# Designing a nanobody against a CheX-like domain

The target was a chemotaxis phosphatase CheX-like domain-containing protein from unclassified Desulfobacteraceae, or possibly one domain of it. The site combined a phenylalanine-rich loop with acidic and polar residues on neighbouring helices and loops.

Target sequence: MNDQVKKILSDVAVKTLEDLAFIFSFPEEEGDDIPVDSSVAVSVSFSGPFSGTLVIRISNQVLPELTANMLGVEEEETTIDQKNDALKETINVICGNLLPAIAGKEALFNINTPCIISDGESEIEEDGAKTDYVARLSIDDDQCDLFLFIDGKIPSSITQEVREND

The binder was a 122-residue nanobody (VHH), which started as: QVQLQESGGGSVQPGGSLTLSCAASGYIESNSLMGWFRQAPGKENEGVAAIRLIGGKTTYADSVKGRFTISRDNAKDTVYLRMNSLKPEDTAIYYCASKDFSLGSSRLFDYWGQGTQVTVSS

This is the structural model for those sequences.
């Protein structure tokens, strides 16, 4: 079960980066966290058949390329606001594809507005004693990580369906 | 309105070469990203290569680096994918796509061709 949801998270994230920005990434089982001072993080919360929070943290070395390819600007000309907006859109698309992949197309979720995390991963890790799934994506020599936090548990009926799709 | 038409697909033996063309009809905004995706039977669509029309910056999937080359003809609104050292795993329908940044709100590729089949088999 745990590996199936982690695999869905990784697969959706890899596909989204490719589709939105032509950024090619590869899941890794292990890796160090990206330093907070060299990355940007965004969170989005959701509610429905289950509730939780999704966080994306991306290296400062990758974010300009993501932004440039999403907005059609030069990497050297990307602004902080453009980079934040690009990352917010990215996590929004990931979340919108992730939840149906876990819960089925008929499941209804409310997805809230994404928010920049000023203290990033360290605050989530302290509060996230409930970090349930982590996807670490390698992008050449850089990194993008996703963290999925579930309030309580994903219902058994949903987890059985995920296993059958595996 | 932009319409994309792929050509150059076909069957080839492993190690062979093919060049795909993507001709755009209608106005292509000069600040556009054009690229190739492919879909093998039973698999998800995957990105292959892309080129920014301004500046010519190219990007390649790791699986094709060193074997495939994307290029453009500035005079004809045409993008090419030269595929060398083809392998059976390159067998797929190849789709041309473009992203027009002047449209503003789209984060996905705006225009797609109908696809051209590439088959690599002994």
């Amino acid at each position: 079960m745990n590996d199936q949801v982690k695999k869905i998270l990784s697969d959706v994230a890899v596909k989204t980066l490719e589709d939105l920005a032509f950024i090619f990434s590869f899941p890794e089982e292990e890796g160090d966290d990206i330093p907070v001072d060299s990355s940007v993080a965004v969170s989005v919360s959701f509610s429905g058949p289950f509730s939780g929070t999704l966080v994306i943290r991306i290296s400062n070395q990758v974010l300009p390329e993501l932004t440039a390819n999403m907005l059609g600007v030069e990497e050297e000309e990307t602004t902080i606001d453009q980079k934040n907006d690009a990352l917010k859109e990215t996590i929004n698309v990931i979340c919108g594809n992730l939840l149906p992949a876990i819960a089925g197309k008929e499941a209804l979720f409310n997805i809230n507005t994404p928010c920049i995390i000023s203290d990033g991963e360290s605050e989530i890790e302290e509060d996230g004693a409930k970090t349930d799934y982590v996807a670490r994506l390698s992008i050449d020599d850089d990194q993008c990580d996703l963290f999925l936090f579930i309030d309580g548990k994903i219902p058994s009926s949903i987890t059985q369906e995920v296993r059958e799709n595996d | 309105q932009v319409q994309l038409q792929e050509s150059g697909g076909g069957s080839v033996q492993p190690g062979g070469s093919l060049t795909l063309s993507c001709a755009a009809s209608g106005y292509i905004e000069s600040n556009s990203l054009m690229g190739w995706f492919r879909q093998a039977p039973g698999k998800e669509n995957e990105g292959v290569a892309a080129i920014r029309l301004i500046g010519g910056k190219t990007t390649y999937a790791d699986s094709v680096k060193g074997r495939f080359t994307i290029s453009r003809d500035n005079a004809k609104d045409t993008v090419y994918l030269r595929m060398n050292s083809l392998k059976p795993e390159d067998t797929a329908i190849y789709y041309c796509a473009s992203k027009d940044f002047s449209l503003g709100s789209s984060r996905l590729f705006d225009y797609w061709g109908q696809g051209t089949q590439v088959t690599v088999s002994s």

Numbering runs sequentially along each chain and follows no antibody scheme. All structures and binding outcomes here were computed, and none was measured. Each variant was made from the parent sequence, meaning the most favoured design up to that point.

## 1. Leu108 to Phe

Binder Leu108, in CDR3, rested against target Asp19 and Leu20. With Phe introduced there, the predicted affinity for the target held about steady, and the parent sequence was kept.

The ring touched only Leu20. Elsewhere, binder Arg52 gained a hydrogen bond to the backbone of target Val73, and binder Thr59 reached target Phe22. In this pose the larger side chain seemed to trade contacts for no net benefit.

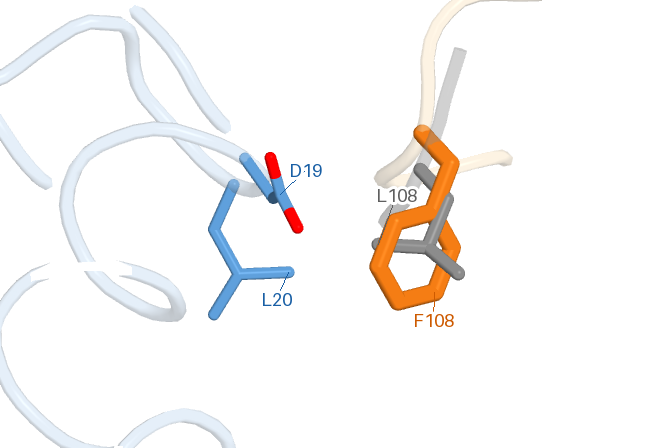
Binder Leu108 to Phe, with the old side chain in gray, the new one in orange and target Asp19 and Leu20 in blue. Throughout, dashed lines are the polar contacts of just the one model drawn; the text goes by what most predictions agree on, which may be fewer bonds.

## 2. Ala50 to Ser and Ser106 to Asp

Binder Ala50, in CDR2, lay against target Phe22, while Ser106 in CDR3 had no consistent contact. What the pair produced was much weaker predicted binding, and both changes were dropped.

The variant could not be placed reliably on the target. A hydroxyl beside Phe22 may have been costly to bury, or the added negative charge may have suited this acidic site poorly, but the two effects could not be separated.

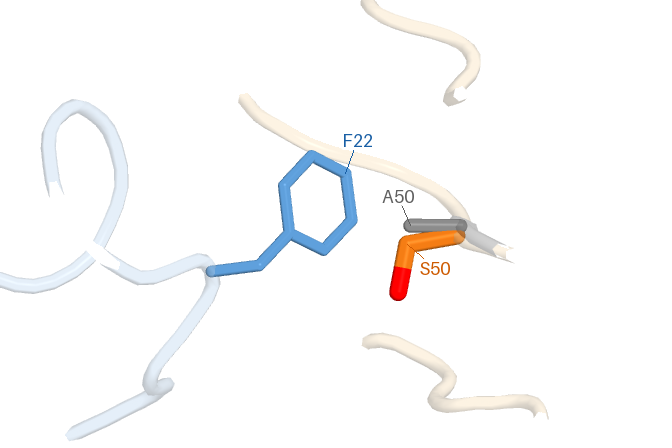
Binder Ala50 to Ser beside target Phe22, with the variant laid onto the parent's pose.

## 3. Leu33 to Met and Ala50 to Tyr

Binder Leu33, in CDR1, made no lasting contact, and Ala50 offered target Phe22 only a methyl group. Predicted binding with Met33 and Tyr50 improved, and this variant became the parent sequence.

Met33 reached Phe22, while Tyr50 lay against target Glu18, Phe22 and Phe24 and hydrogen-bonded to Glu18. The pose shifted, bringing binder Lys99 and Leu108 onto Phe22 and binder Lys57 onto target Glu65. In exchange, binder Phe37 left Phe22, binder Leu108 left Leu20, and binder Gly47 lost its backbone hydrogen bond to Glu18. Fuller burial of the aromatic loop was a likely reason for the gain, though neither change could be credited alone.

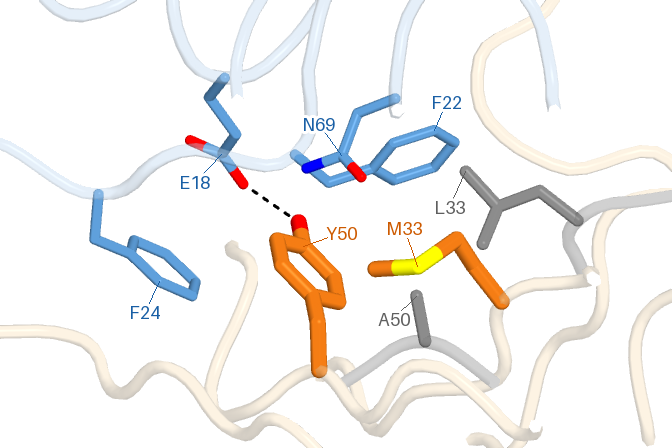
Binder Leu33 to Met and Ala50 to Tyr, with target Glu18, Phe22, Phe24 and Asn69.

## 4. Asn31 to Gly

Binder Asn31, in CDR1, hydrogen-bonded to the backbone of target Gly72. The modelled interface after the change to Gly was plausibly less stable, so Asn stayed.

Gly31 only grazed Gly72. Losing the hydrogen bond was the simplest explanation, and glycine may also have loosened CDR1.

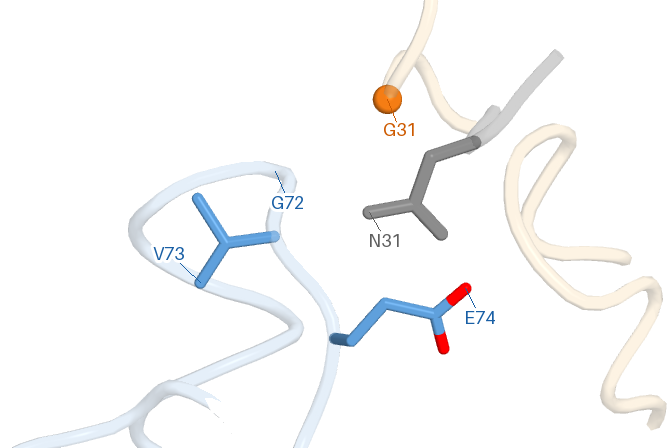
Binder Asn31 to Gly beside target Gly72, Val73 and Glu74.

## 5. Phe101 to Ala and Leu108 to Val

In the binder's CDR3, Phe101 covered target Asn69, Leu71 and Gly72, and Leu108 met target Glu18, Asp19 and Phe22. With Ala and Val introduced, the predicted affinity fell, and neither change was kept.

Ala101 had no stable contact, and Val108 reached only Asp19. Binder Asn31 also lost its bond to Gly72, and binder Lys57 came away from target Glu65. The smaller side chains probably left too much surface uncovered, although the share due to each was unknown.

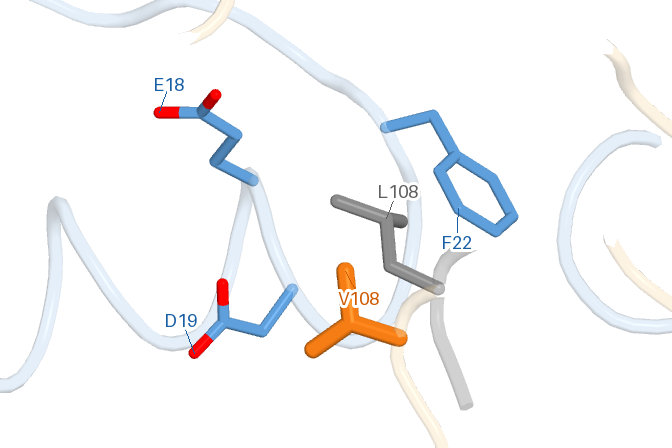
Binder Leu108 to Val beside target Glu18, Asp19 and Phe22.

## 6. Thr59 to Ile

Binder Thr59, in CDR2, sat against target Phe24. What Ile produced there was far weaker computed binding, and the parent sequence stood.

No dependable pose emerged, so contacts could not explain the drop. Ile keeps the branched shape of Thr but adds bulk and removes the hydroxyl, which may have mattered with the polar target residues Glu65 and Asn69 nearby.

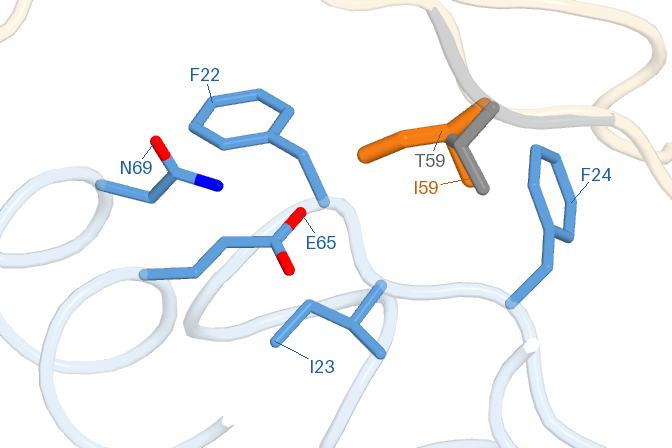
Binder Thr59 to Ile laid onto the parent's pose, with target Phe22, Ile23, Phe24, Glu65 and Asn69.

## 7. Asn31 to Tyr

This change put an aromatic ring in place of the binder amide that bonded to the backbone of target Gly72. Predicted binding with Tyr31 worsened, and Asn was again retained.

The ring leaned on Gly72 without the hydrogen bond, and binder Phe101 lost contact with target Asn69. Since both a smaller and a larger residue had fared worse, the position appeared to depend on that specific bond.

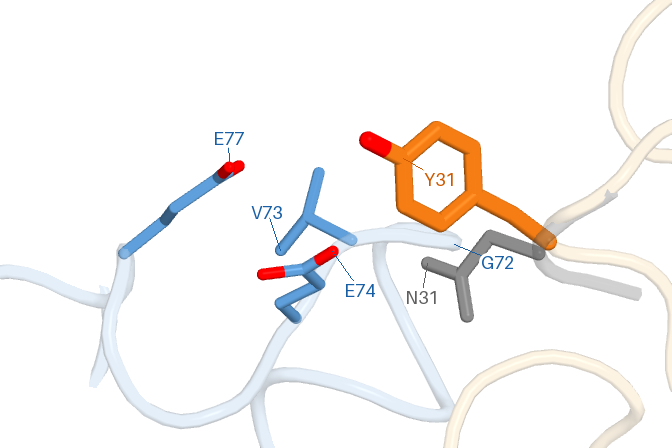
Binder Asn31 to Tyr near target Gly72, Val73, Glu74 and Glu77.

## 8. Glu29 to Asp

Binder Glu29, in CDR1, had no regular contact with the target. After the change to Asp, the modelled interface was plausibly more stable, and Asp29 joined the parent sequence.

Asp29 made no regular contact either, so the contacts did not explain the gain. An effect of the shorter side chain on the shape of CDR1 was possible, but only a guess.

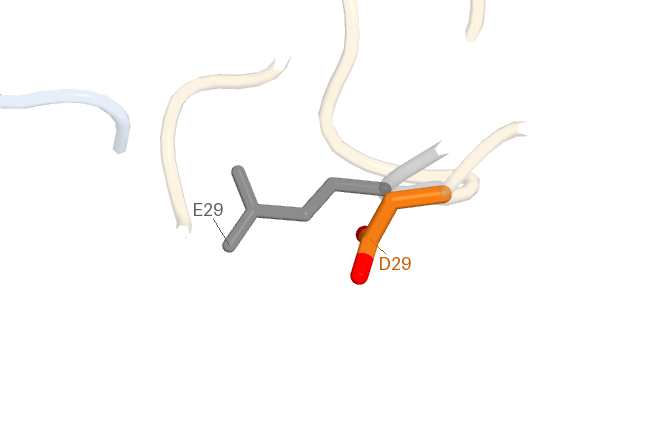
Binder Glu29 to Asp, with no target residue close enough to be drawn.

## 9. Arg52 to Val

Binder Arg52, in CDR2, hydrogen-bonded to target Asn69 and to the backbone of target Val73. With Val introduced, the predicted affinity fell sharply, and the change was discarded.

The modelling found no convincing placement for this variant. Arg is long and carries several hydrogen-bond donors, whereas the short, nonpolar side chain of Val could supply neither bond, which probably accounted for the loss.

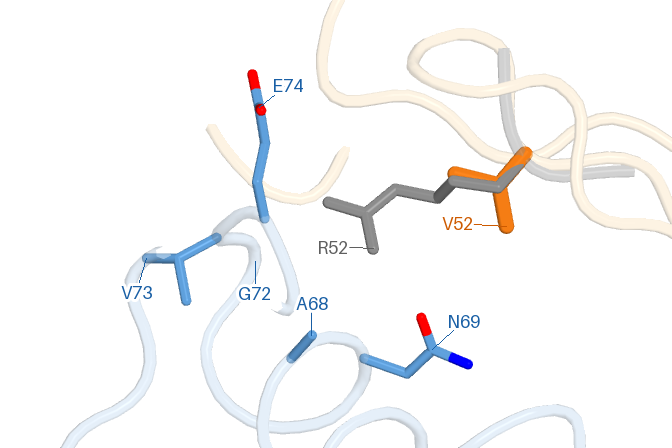
Binder Arg52 to Val laid onto the parent's pose, with target Ala68, Asn69, Gly72, Val73 and Glu74.

## 10. Leu108 to Phe

The change from variant 1 came up again, now with binder Leu108 touching target Asp19 and Phe22. What it produced this time was tighter predicted binding, and Phe108 was carried forward.

The ring spanned target Glu18, Asp19 and Phe22, whereas in variant 1 it had met only Leu20. The pose shift in variant 3 had plausibly put it where two aromatic rings could meet. This suggested that a neutral change can deserve another try once its surroundings have moved.

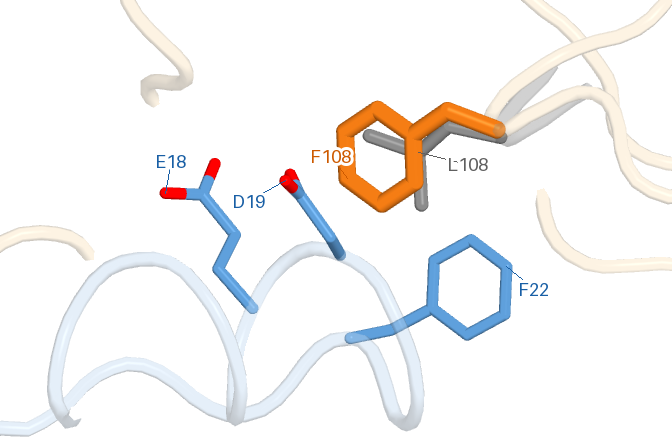
Binder Leu108 to Phe beside target Glu18, Asp19 and Phe22.

## 11. Thr59 to Tyr

Binder Thr59 still touched only target Phe24. Binding with Tyr in its place was predicted to improve, and the variant became the parent sequence.

Tyr59 lay against target Ile23, Phe24 and Glu65 and hydrogen-bonded to Glu65 and Asn69. Binder Lys57 gave up its packing against Glu65 and its salt bridge to target Glu75. Tyr seemed to suit this boundary by offering a ring to the hydrophobic loop and a hydroxyl to the polar helix, a combination Ile had lacked.

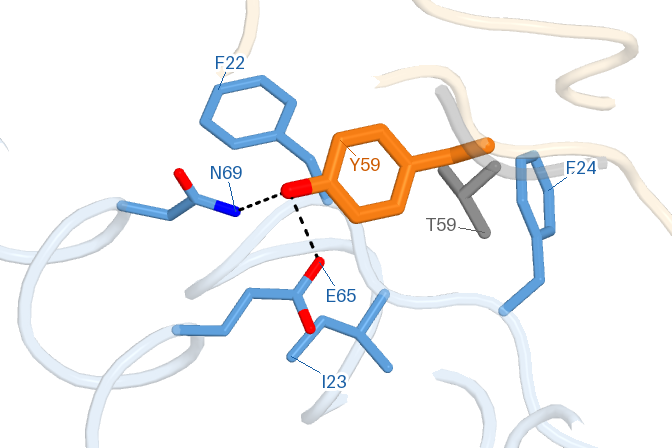
Binder Thr59 to Tyr among target Phe22, Ile23, Phe24, Glu65 and Asn69.

## 12. Tyr50 to Met

Binder Tyr50 contacted target Glu18, Phe22 and Phe24, with a hydrogen bond to Glu18. The modelled interface after the change to Met was plausibly much less stable, so Tyr stayed.

Met50 kept only Phe22. The binder also lost the hydrogen bond from Arg52 to target Asn69, the contact of Ile54 with target Glu74, and a salt bridge from Lys57 to target Glu65. Lys57 paired with target Glu75 instead, and binder Asn45 and Gly47 regained backbone bonds to target Lys15 and Glu18. Those three contacts had belonged to the starting design, which suggested that Tyr50 helped hold the shifted pose as well as covering the loop.

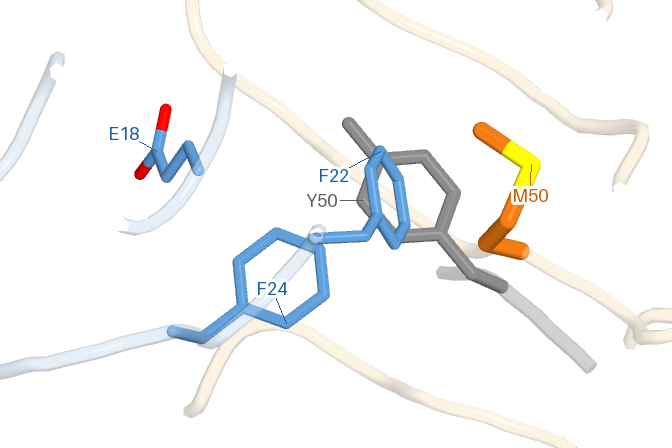
Binder Tyr50 to Met beside target Glu18, Phe22 and Phe24.

## 13. Arg52 to Trp and Tyr59 to Phe

Both binder residues hydrogen-bonded to target Asn69. Arg52 also bonded to the backbone of target Val73, while Tyr59 bonded to target Glu65 and covered Ile23 and Phe24. With Trp and Phe introduced, the expected affinity fell steeply, and the parent sequence was unchanged.

There was no trustworthy pose to inspect. Phe lacks the hydroxyl and Trp is bulky and uncharged, so the polar network around Asn69 may have come apart. Either change, or both, could have been responsible.

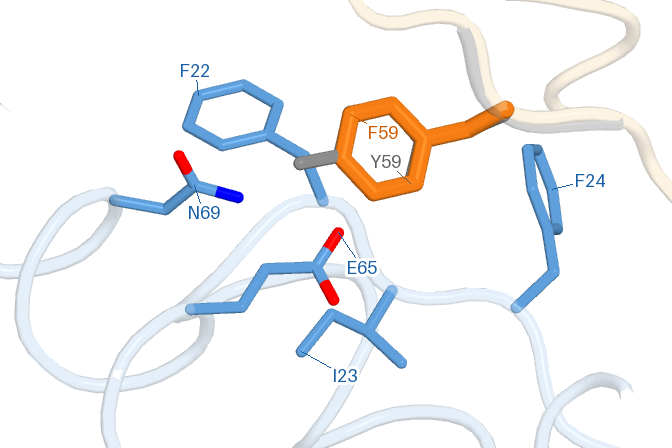
Binder Tyr59 to Phe laid onto the parent's pose, with target Phe22, Ile23, Phe24, Glu65 and Asn69.

## 14. Tyr59 to Arg and Lys99 to Arg

Binder Tyr59 linked target Ile23 and Phe24 with Glu65 and Asn69, and binder Lys99, in CDR3, lay along target Phe22. Predicted binding with the two arginines roughly held, and the parent sequence was retained.

Arg59 still touched Phe24 and formed salt bridges with target Glu65 and Asp140, while Arg99 stayed on Phe22. Binder Lys57 recovered its packing against Glu65 and its bridge to target Glu75, and binder Phe101 returned to Asn69. Charge pairing may have offset the lost Tyr contacts, though neither change was tested alone.

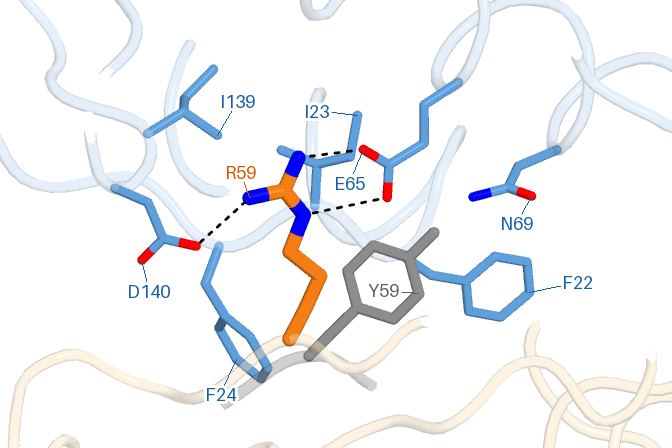
Binder Tyr59 to Arg, with target residues including Phe24, Glu65, Asn69 and Asp140.

## 15. Met33 to Leu and Phe108 to Leu

Binder Met33 touched target Phe22, and binder Phe108 touched target Glu18, Asp19 and Phe22. What restoring both original leucines produced was far weaker predicted binding, and the variant was set aside.

It settled into no reliable pose. Disturbing two neighbours of Phe22 at once plausibly undid the packing around that ring. Variant 10 had supported Phe108 on its own, but the contribution of Met33 was never isolated.

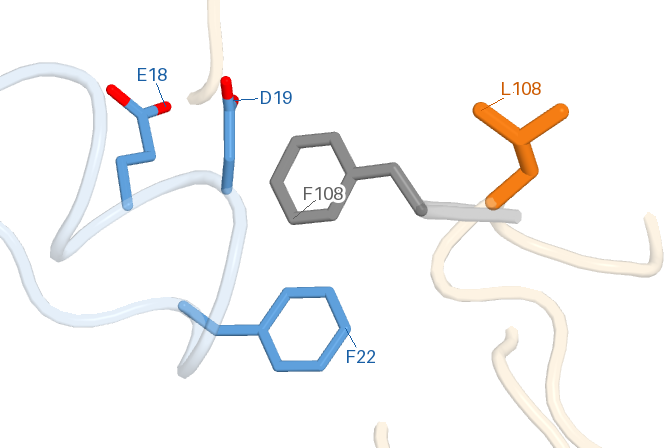
Binder Phe108 to Leu beside target Glu18, Asp19 and Phe22.

## The final design and what the target wanted

The best design overall was variant 11, which carried Glu29 to Asp, Leu33 to Met, Ala50 to Tyr, Thr59 to Tyr and Leu108 to Phe. It was predicted to bind far better than the start, and its interface was modelled with confidence.

Final sequence: QVQLQESGGGSVQPGGSLTLSCAASGYIDSNSMMGWFRQAPGKENEGVAYIRLIGGKTYYADSVKGRFTISRDNAKDTVYLRMNSLKPEDTAIYYCASKDFSLGSSRFFDYWGQGTQVTVSS

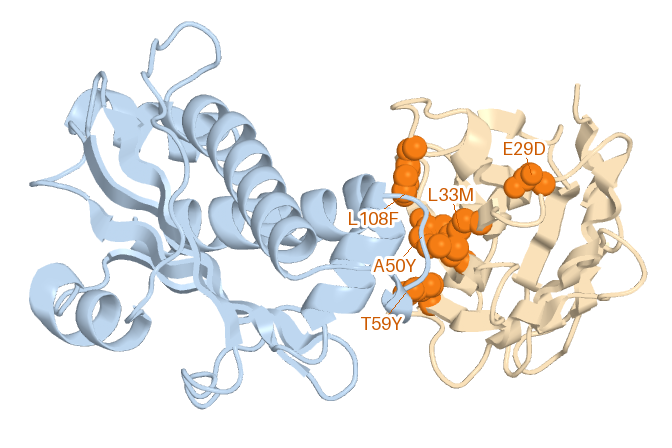
The whole final complex, with the target in pale blue, the binder in pale orange and the side chains that differ from the start as orange spheres.

The predictions favoured a binder that surrounded target Phe22 with large side chains, supplied here by Met33, Tyr50, Lys99, Phe101, Phe108 and Phe109. The clearest evidence was for Tyr at 50, which also hydrogen-bonded to target Glu18, and for Phe at 108 once that position faced Phe22. Binder framework residues extended the interface, with Ala61 on target Phe24, Asp62 on target Phe26 and Lys65 paired with target Asp140.

Around that core, they favoured polar groups with enough reach: binder Asn31 for the backbone of target Gly72, and binder Arg52 for target Asn69 and the Val73 backbone. Binder position 59 did best with Tyr, which covered Phe24 while bonding to target Glu65 and Asn69, and Arg was a possible alternative, seen only alongside Arg99. Asp was preferred at binder position 29 for reasons that remained unclear.

The predictions disfavoured Met at binder position 50, Ile at 59, and replacements at 31 or 52 that gave up their hydrogen bonds. From paired changes, they also argued against shrinking 101 and 108 together, returning 33 and 108 to Leu, and combining Ser50 with Asp106 or Trp52 with Phe59. Overall, they favoured aromatic bulk over the target's phenylalanine loop, with hydrogen-bond donors kept along its polar rim.